# Engineering a nanobody against a phosphotyrosine protein phosphatase I domain

The target was a phosphotyrosine protein phosphatase I domain-containing protein from the FCB group.

Target sequence: MDKKKVIFICTGNACRSQMAEGLLRHMAGNKFEVYSAGSHPSRLHPASVAVMAEWGIDIAHHKSEPINNYLDTGIDIAITVCDNAQQSCPTFPGNVEQIHWGLDDPYHGWEADPQDLPPYRETRDELKKRIEGFLLGKEIITKKVNKI

Starting nanobody sequence: EVQLLESGGGEVQPGGSLRLSCAASGFTVSDYNMSWYRQAPGKQREWVSTIFDSGSIVYAESVKGRFTISRDNAKNTLYLQMSSLRAEDTAVYYCAAREKLEPLLGFDDLGPATYWGQGTLVTVKP

Predicted starting complex, target first:
Amino acid sequence: MDKKKVIFICTGNACRSQMAEGLLRHMAGNKFEVYSAGSHPSRLHPASVAVMAEWGIDIAHHKSEPINNYLDTGIDIAITVCDNAQQSCPTFPGNVEQIHWGLDDPYHGWEADPQDLPPYRETRDELKKRIEGFLLGKEIITKKVNKI
Amino acid sequence: EVQLLESGGGEVQPGGSLRLSCAASGFTVSDYNMSWYRQAPGKQREWVSTIFDSGSIVYAESVKGRFTISRDNAKNTLYLQMSSLRAEDTAVYYCAAREKLEPLLGFDDLGPATYWGQGTLVTVKP
Repeated sequence: MDKKKVIFICTGNACRSQMAEGLLRHMAGNKFEVYSAGSHPSRLHPASVAVMAEWGIDIAHHKSEPINNYLDTGIDIAITVCDNAQQSCPTFPGNVEQIHWGLDDPYHGWEADPQDLPPYRETRDELKKRIEGFLLGKEIITKKVNKI
Repeated sequence: EVQLLESGGGEVQPGGSLRLSCAASGFTVSDYNMSWYRQAPGKQREWVSTIFDSGSIVYAESVKGRFTISRDNAKNTLYLQMSSLRAEDTAVYYCAAREKLEPLLGFDDLGPATYWGQGTLVTVKP
């Protein structure tokens, strides 16, 4: 019953941290309580919604939120997903495990036209790999060595 | 056997409307994430809209306000109501059913399984 609380942090909480929240909650929401926030929150990007929908993960109701909403909630693990957030993120109180994943910003404007989606897919795909590594390192999953 | 059969395509004047249907068998549409995609000649297939098993709906920006996705669970059928059609909407439209990612599974180099229909052609006259 004791779920570790994980927060993903980016500057705007529009793309990278939102996709990471959706992915980890989907893949291991029975083991973690998962959140995301921004140091300078904006809004959920429609391209993030679109590329997550391609994998059947619904993040359309997620909100861009300030990191200050989470300082007193008992966060166990904080993962910054962009370099600016690593430098500008306030320190969480307590003994918080801090992890940094410096991913490229997929942002190309607020439109989600088909030609704009590939950077968002690349970010989604990279986040999946990082989350799999995280889950493996936490012994939540094991690597399948005899897979077809 | 999972099958998806699209219908309702045809020729239409600019500004016109069409309703596409996708009859599903071998599964229940409300248990899957159901999507429409389209592929214009010489272009990559592009996502149009999804209705999730929860009932949440999302659209590509290029079709917001003009297209409406829906499903009829009693008929096991997915729909796309298209209005204010433009020449750029000319494409083969595909119905897709996507299995949800399983909790606690690592991806083994592949995403969730996707089932596709054969497509229905929509032509918007110049």

All structures and binding outcomes described here were predicted computationally rather than measured.

## Mutant 1: V58W and K100Y

The mutant carrying V58W in CDR2 and K100Y in CDR3 was predicted to be a worse binder than the starting design. Val58 had rested against target Val49, while Lys100 had no stable partner. The mutant could not be placed reliably on the target, so contacts could not explain the decline.

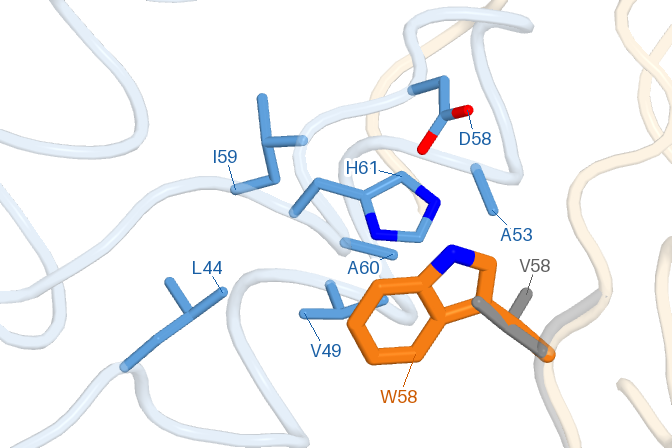
V58W laid onto the earlier pose near target Val49 and Ala60, with the old side chain gray, the new one orange and target residues blue. Each close-up shows one of several predicted models, with close polar atoms joined by dashes; only those that persist from model to model count as bonds in the text.

## Mutant 2: G106Y and D109I

For the CDR3 substitutions G106Y and D109I, the model predicted impaired binding. Gly106 had only grazed target Glu132, and Asp109 target Lys128. Both substitutions added hydrophobic bulk near charged residues, a possible mismatch, but no dependable pose emerged to support that reading.

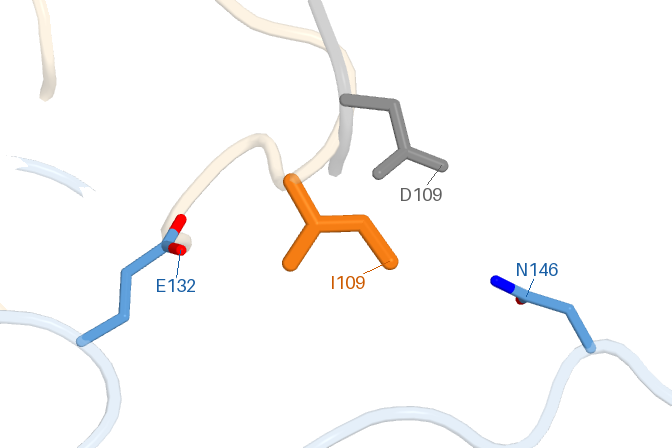
D109I with target Glu132 and Asn146.

## Mutant 3: R98I and D108E

The sequence containing R98I and D108E, both in CDR3, was predicted to bind far more tightly. Arg98 had contacted target Glu54 and Trp55, hydrogen-bonding to the Glu54 backbone; Ile98 kept only Trp55, a suitable partner for a nonpolar side chain. Asp108 had lain against target Lys147, whereas Glu108 brushed target Lys128.

The nanobody shifted, bringing its Leu101 against target Lys128 and its Leu104 backbone into a hydrogen bond with target Glu132. This repositioning may explain the gain, although neither substitution could be credited alone. The mutant became the best design so far.

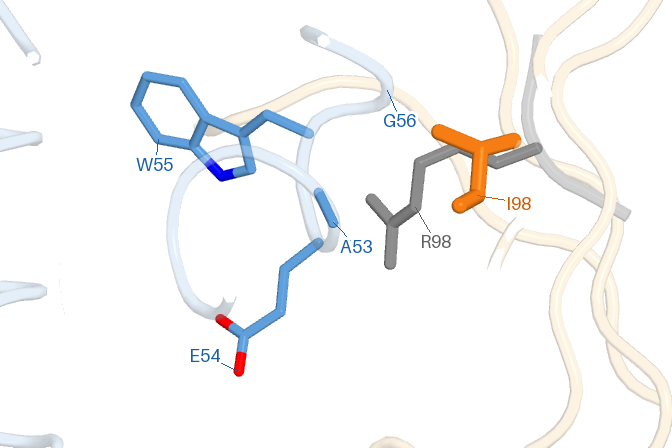
R98I with target Glu54, Trp55 and Gly56.

## Mutant 4: I98F and L104N

With I98F and L104N, computed affinity was about level with the best design so far. The larger Phe98 spanned target Glu54, Trp55 and Gly56, while Asn104 lost the hydrogen bond to target Glu132. In the altered pose, binder Leu101 lost its bond to target His26, but binder Phe107 and Leu110 reached target Glu132 and Met27, respectively. Gains and losses apparently balanced, and the pair was not kept.

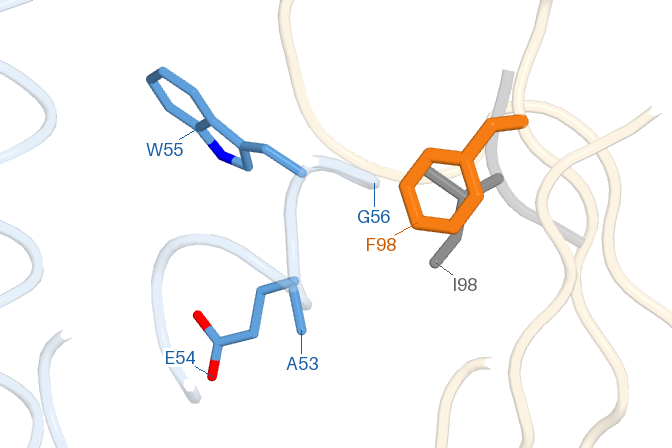
I98F with target Ala53, Glu54, Trp55 and Gly56.

## Mutant 5: G106A and D109Y

G106A with D109Y gave a much worse predicted binder. Ala106 made only glancing contacts, and the Tyr109 backbone hydrogen-bonded to target Lys128. However, the nanobody moved, separating its Leu101 from target Trp55 and Lys128 and breaking its Leu104 bond to target Glu132. The new hydrogen bond seemingly did not repay these losses.

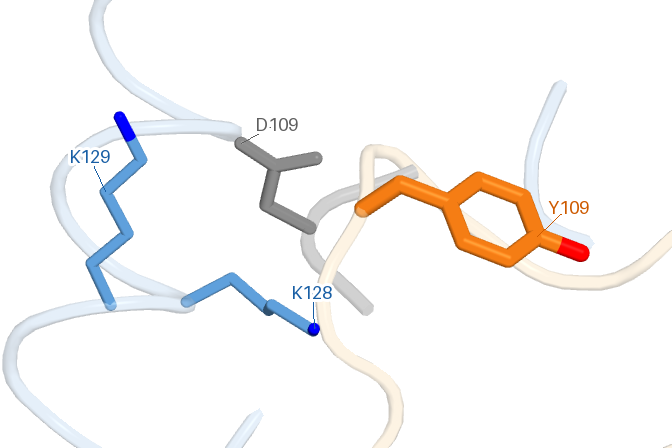
D109Y with target Lys128 and Lys129.

## Mutant 6: I98F and F107D

Modelling of I98F with F107D indicated impaired binding. Phe98 lay against target Trp55 and Gly56, and Asp107 skimmed target Lys128. As in mutant 4, the pose changed and binder Leu101 lost its hydrogen bond to target His26 and its contact with Trp55. Phe107, otherwise unengaged, had gained a contact in that earlier mutant, so removing its ring may have removed a source of compensation.

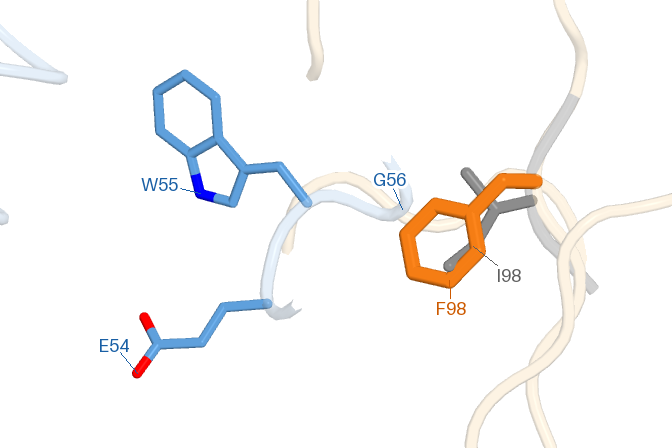
I98F with target Glu54, Trp55 and Gly56, the old binder laid onto the new pose.

## Mutant 7: P103T and G111E

The sequence containing P103T and G111E in CDR3 was expected to bind more loosely. Pro103 had nestled against target Met27 and Ile141, nonpolar partners suited to its ring, but Thr103 held neither. Glu111 settled against target Trp55, while binder Leu101 left that residue and Leu104 lost its hydrogen bond. Proline's rigidity may have helped to organize the loop.

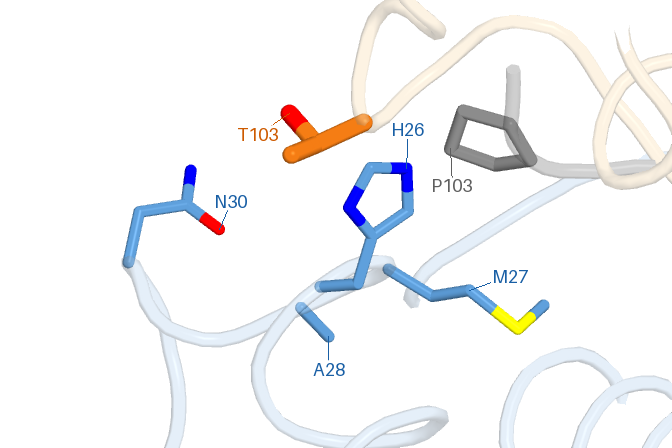
P103T with target His26 and Met27, the old binder laid onto the new pose.

## Mutant 8: F52I and L110T

For F52I in CDR2 and L110T in CDR3, computed affinity fell far below that of the best design so far. Phe52 had covered target Ala53, Gly56, Ile57 and Asp58; Ile52 no longer reached Ala53. Position 110 traded a faint contact with target Lys128 for one with Trp55. The pose moved, breaking hydrogen bonds from binder Asn33 and Leu104. A broad ring may suit position 52 better, although F52I was not tested alone.

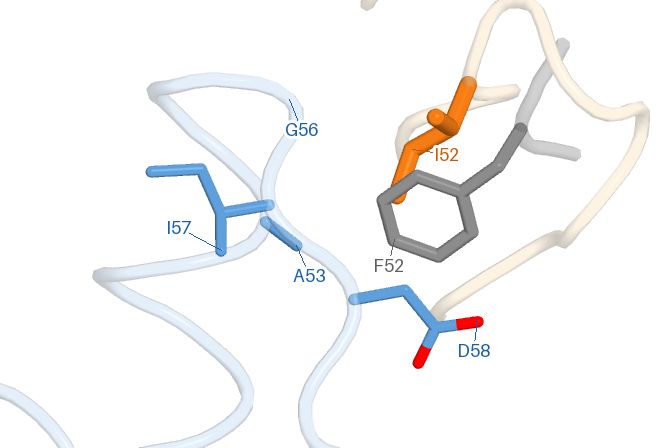
F52I with target Ala53, Gly56, Ile57 and Asp58.

## Mutant 9: L101S and P103L

L101S with P103L yielded a worse predicted binder. Leu101 had touched target His26, Met27, Trp55 and Lys128, with a backbone hydrogen bond to His26. The small, polar Ser101 scarcely reached His26. Leu103 retained target Met27 but lost Ile141, and the nanobody shifted. Reduced nonpolar packing was a plausible cause.

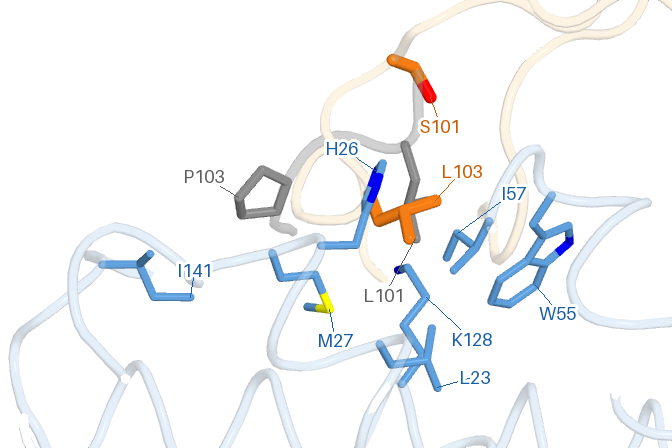
P103L and L101S with target His26, Met27, Trp55 and Ile141.

## Mutant 10: V58H and F107L

For V58H and F107L, the model predicted severely impaired binding. Histidine placed a larger, polar ring where Val58 had met target Val49 and Ala60, while Phe107 had lacked a lasting contact. As with V58W, no reliable pose was found. This hinted at a preference for a small side chain at position 58, but both mutants carried another substitution.

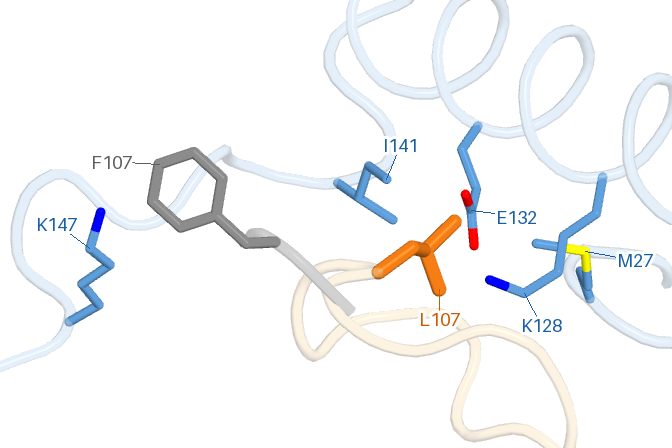
F107L laid onto the earlier pose, with target Met27, Glu132 and Ile141.

## Mutant 11: L101I and G111R

The sequence containing L101I and G111R was predicted to bind far more loosely. Ile101 preserved the interactions with target His26 but lost Met27, Trp55 and Lys128, and binder Leu104 lost its hydrogen bond. Arg111 only brushed target Trp55 and Lys128. Isoleucine branches closer to the backbone than leucine and may have fitted poorly; positive charge near Lys128 could also have contributed.

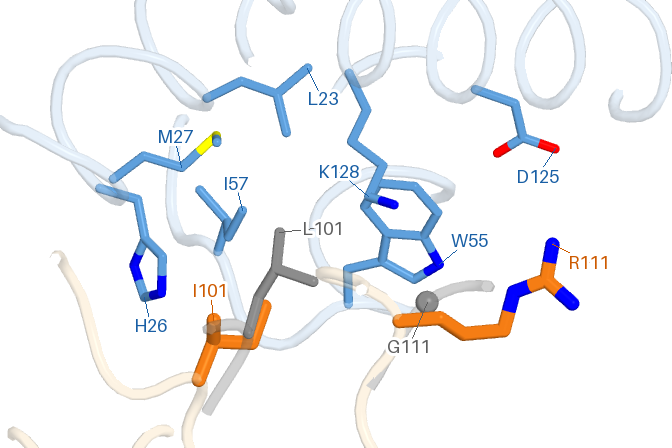
L101I and G111R with target His26, Met27, Trp55 and Lys128.

## Mutant 12: S56R and G106D

With S56R in CDR2 and G106D in CDR3, computed affinity improved over the best design so far. Ser56 had hydrogen-bonded to target Asp58, and the positively charged Arg56 formed a salt bridge with it. Asp106 had no stable partner. Elsewhere, binder Lys100 met target His26, and binder Leu110 met target Trp55 and Asp125, while binder Ile98 left Trp55. The salt bridge offered the simplest explanation, though its effect was not isolated. Both substitutions were carried forward.

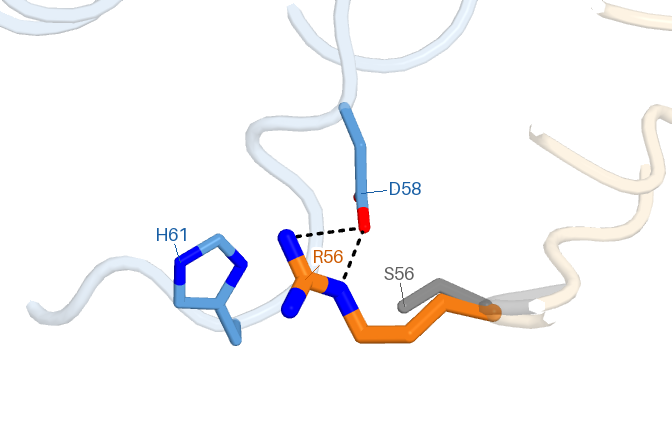
S56R with target Asp58 and His61.

## Mutant 13: E102L and D106L

The CDR3 pair E102L and D106L produced a worse predicted binder. Glu102 had lightly touched target Lys128 and Glu132, whereas Leu102 found no steady partner. Leu106 gained packing against target Glu132 and Ile141, but binder Lys100 left target His26, and binder Leu101 left target Trp55 and Lys128. Those losses probably outweighed the new contacts.

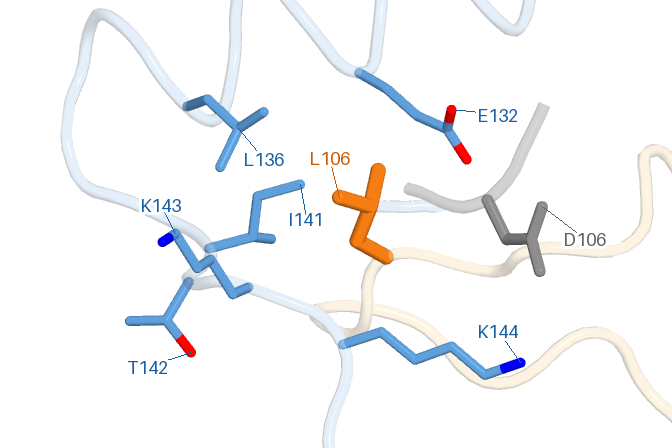
D106L with target Glu132 and Ile141, the old binder laid onto the new pose.

## Mutant 14: D106L and A113K

Modelling of D106L with A113K indicated essentially unaltered binding. Leu106 grazed target Lys143, position 113 in CDR3 remained unengaged, and binder Glu108 gained a salt bridge to target Lys147. The tolerance of Leu106 here suggested that the previous decline involved E102L. Neither substitution was retained.

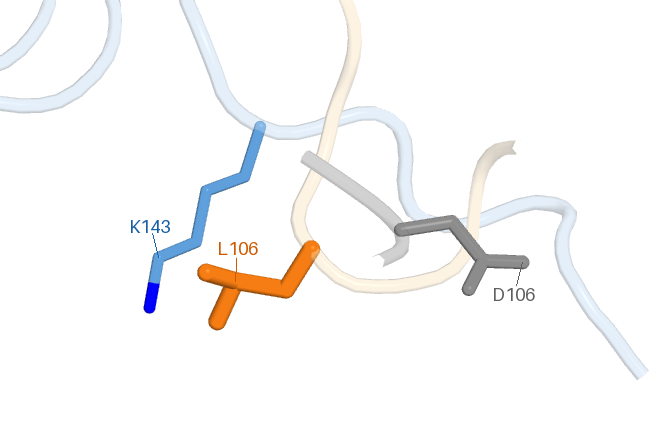
D106L with target Lys143.

## Mutant 15: P103R and P112L

The sequence containing P103R and P112L was expected to bind much more loosely. Pro103 had rested on target Met27 and Ile141, and Pro112 on target Trp55; neither replacement kept a stable contact. The pose changed, and binder Leu101 lost both its bond to target His26 and its packing with Trp55. Removing these prolines probably cost CDR3 its shape as well as nonpolar contact.

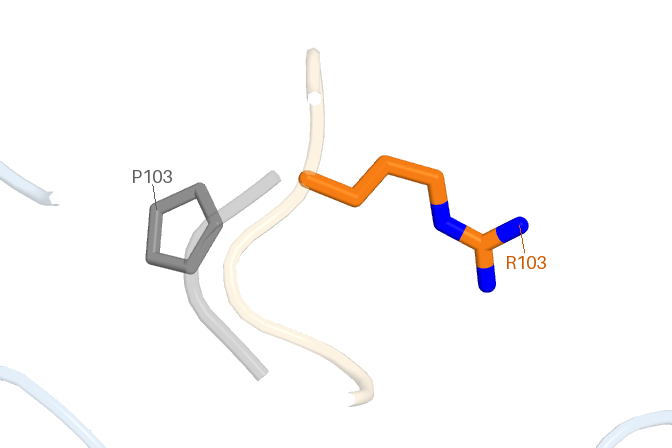
P103R, the old binder laid onto the new pose, with no target residue close enough to draw.

## Mutant 16: L101E and L104G

For L101E and L104G, computed affinity declined relative to the best design so far. Glu101 lost leucine's contacts with target His26, Trp55 and Lys128, consistent with a carboxylate fitting this largely aromatic patch poorly. Flexible Gly104 lost the backbone bond to target Glu132. Binder Phe107 moved onto target Met27 and Ile141, apparently without making up the difference.

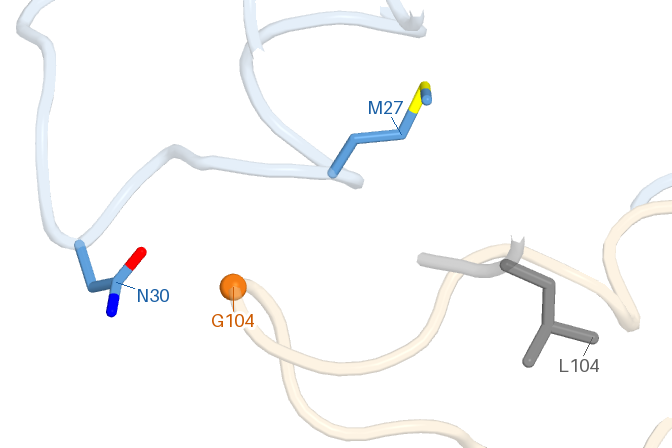
L104G with target Met27 and Asn30, the old binder laid onto the new pose.

## Mutant 17: K100Y and P103K

K100Y with P103K gave a far worse predicted binder. Tyr100 kept target His26 and added Trp55 and Ile57, while Lys103 abandoned target Met27 and Ile141. In the shifted pose, binder Leu101 lost target His26 and Trp55. Tyrosine may have competed for that site, or the loss of proline may have reshaped the loop.

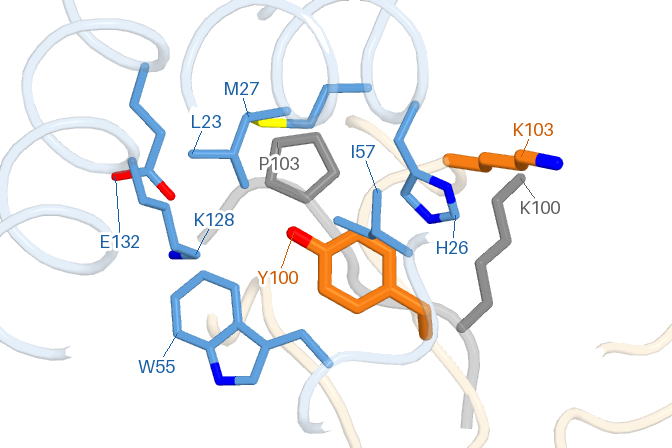
K100Y and P103K with target His26, Met27, Trp55 and Ile57.

## What the predictions favored

The best design overall was mutant 12, which carried S56R, R98I, G106D and D108E. It had a confidently modelled interface and was predicted to bind far better than the starting nanobody.

Final sequence: EVQLLESGGGEVQPGGSLRLSCAASGFTVSDYNMSWYRQAPGKQREWVSTIFDSGRIVYAESVKGRFTISRDNAKNTLYLQMSSLRAEDTAVYYCAAIEKLEPLLDFEDLGPATYWGQGTLVTVKP

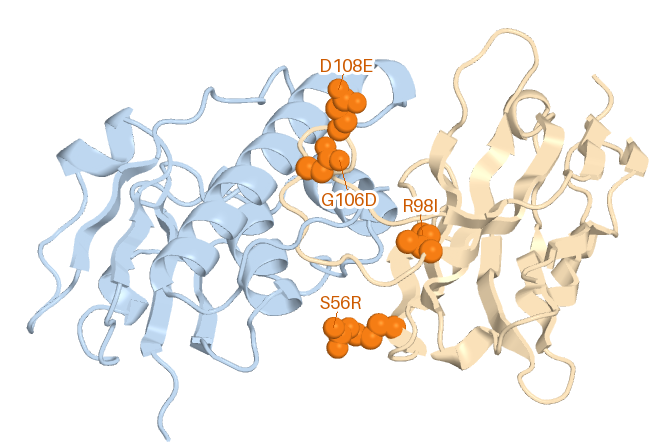
The final complex, with the target pale blue, the binder pale orange and side chains that differ from the start as orange spheres.

In CDR3, the predictions favored nonpolar residues of particular shapes: Leu101 against target His26, Trp55 and Lys128, Pro103 against target Met27 and Ile141, and Leu110 and Pro112 against target Trp55. The backbones of binder residues 101, 104 and 110 hydrogen-bonded to target His26, Glu132 and Lys128, respectively. Binder Ile98 and Glu108 were favored as a pair, perhaps for how they positioned the loop.

Outside CDR3, the favored design placed aromatic Phe52 over target Ala53 and Gly56 to Asp58, and positively charged Arg56 beside target Asp58. Binder Asn33, Glu46 and Trp47 supplied further contacts but were never varied.

Although substitutions always came in pairs, the predictions argued against replacing binder Leu101, Pro103 or Phe52, against enlarging Val58, and against adding new contacts at the expense of the existing CDR3 packing.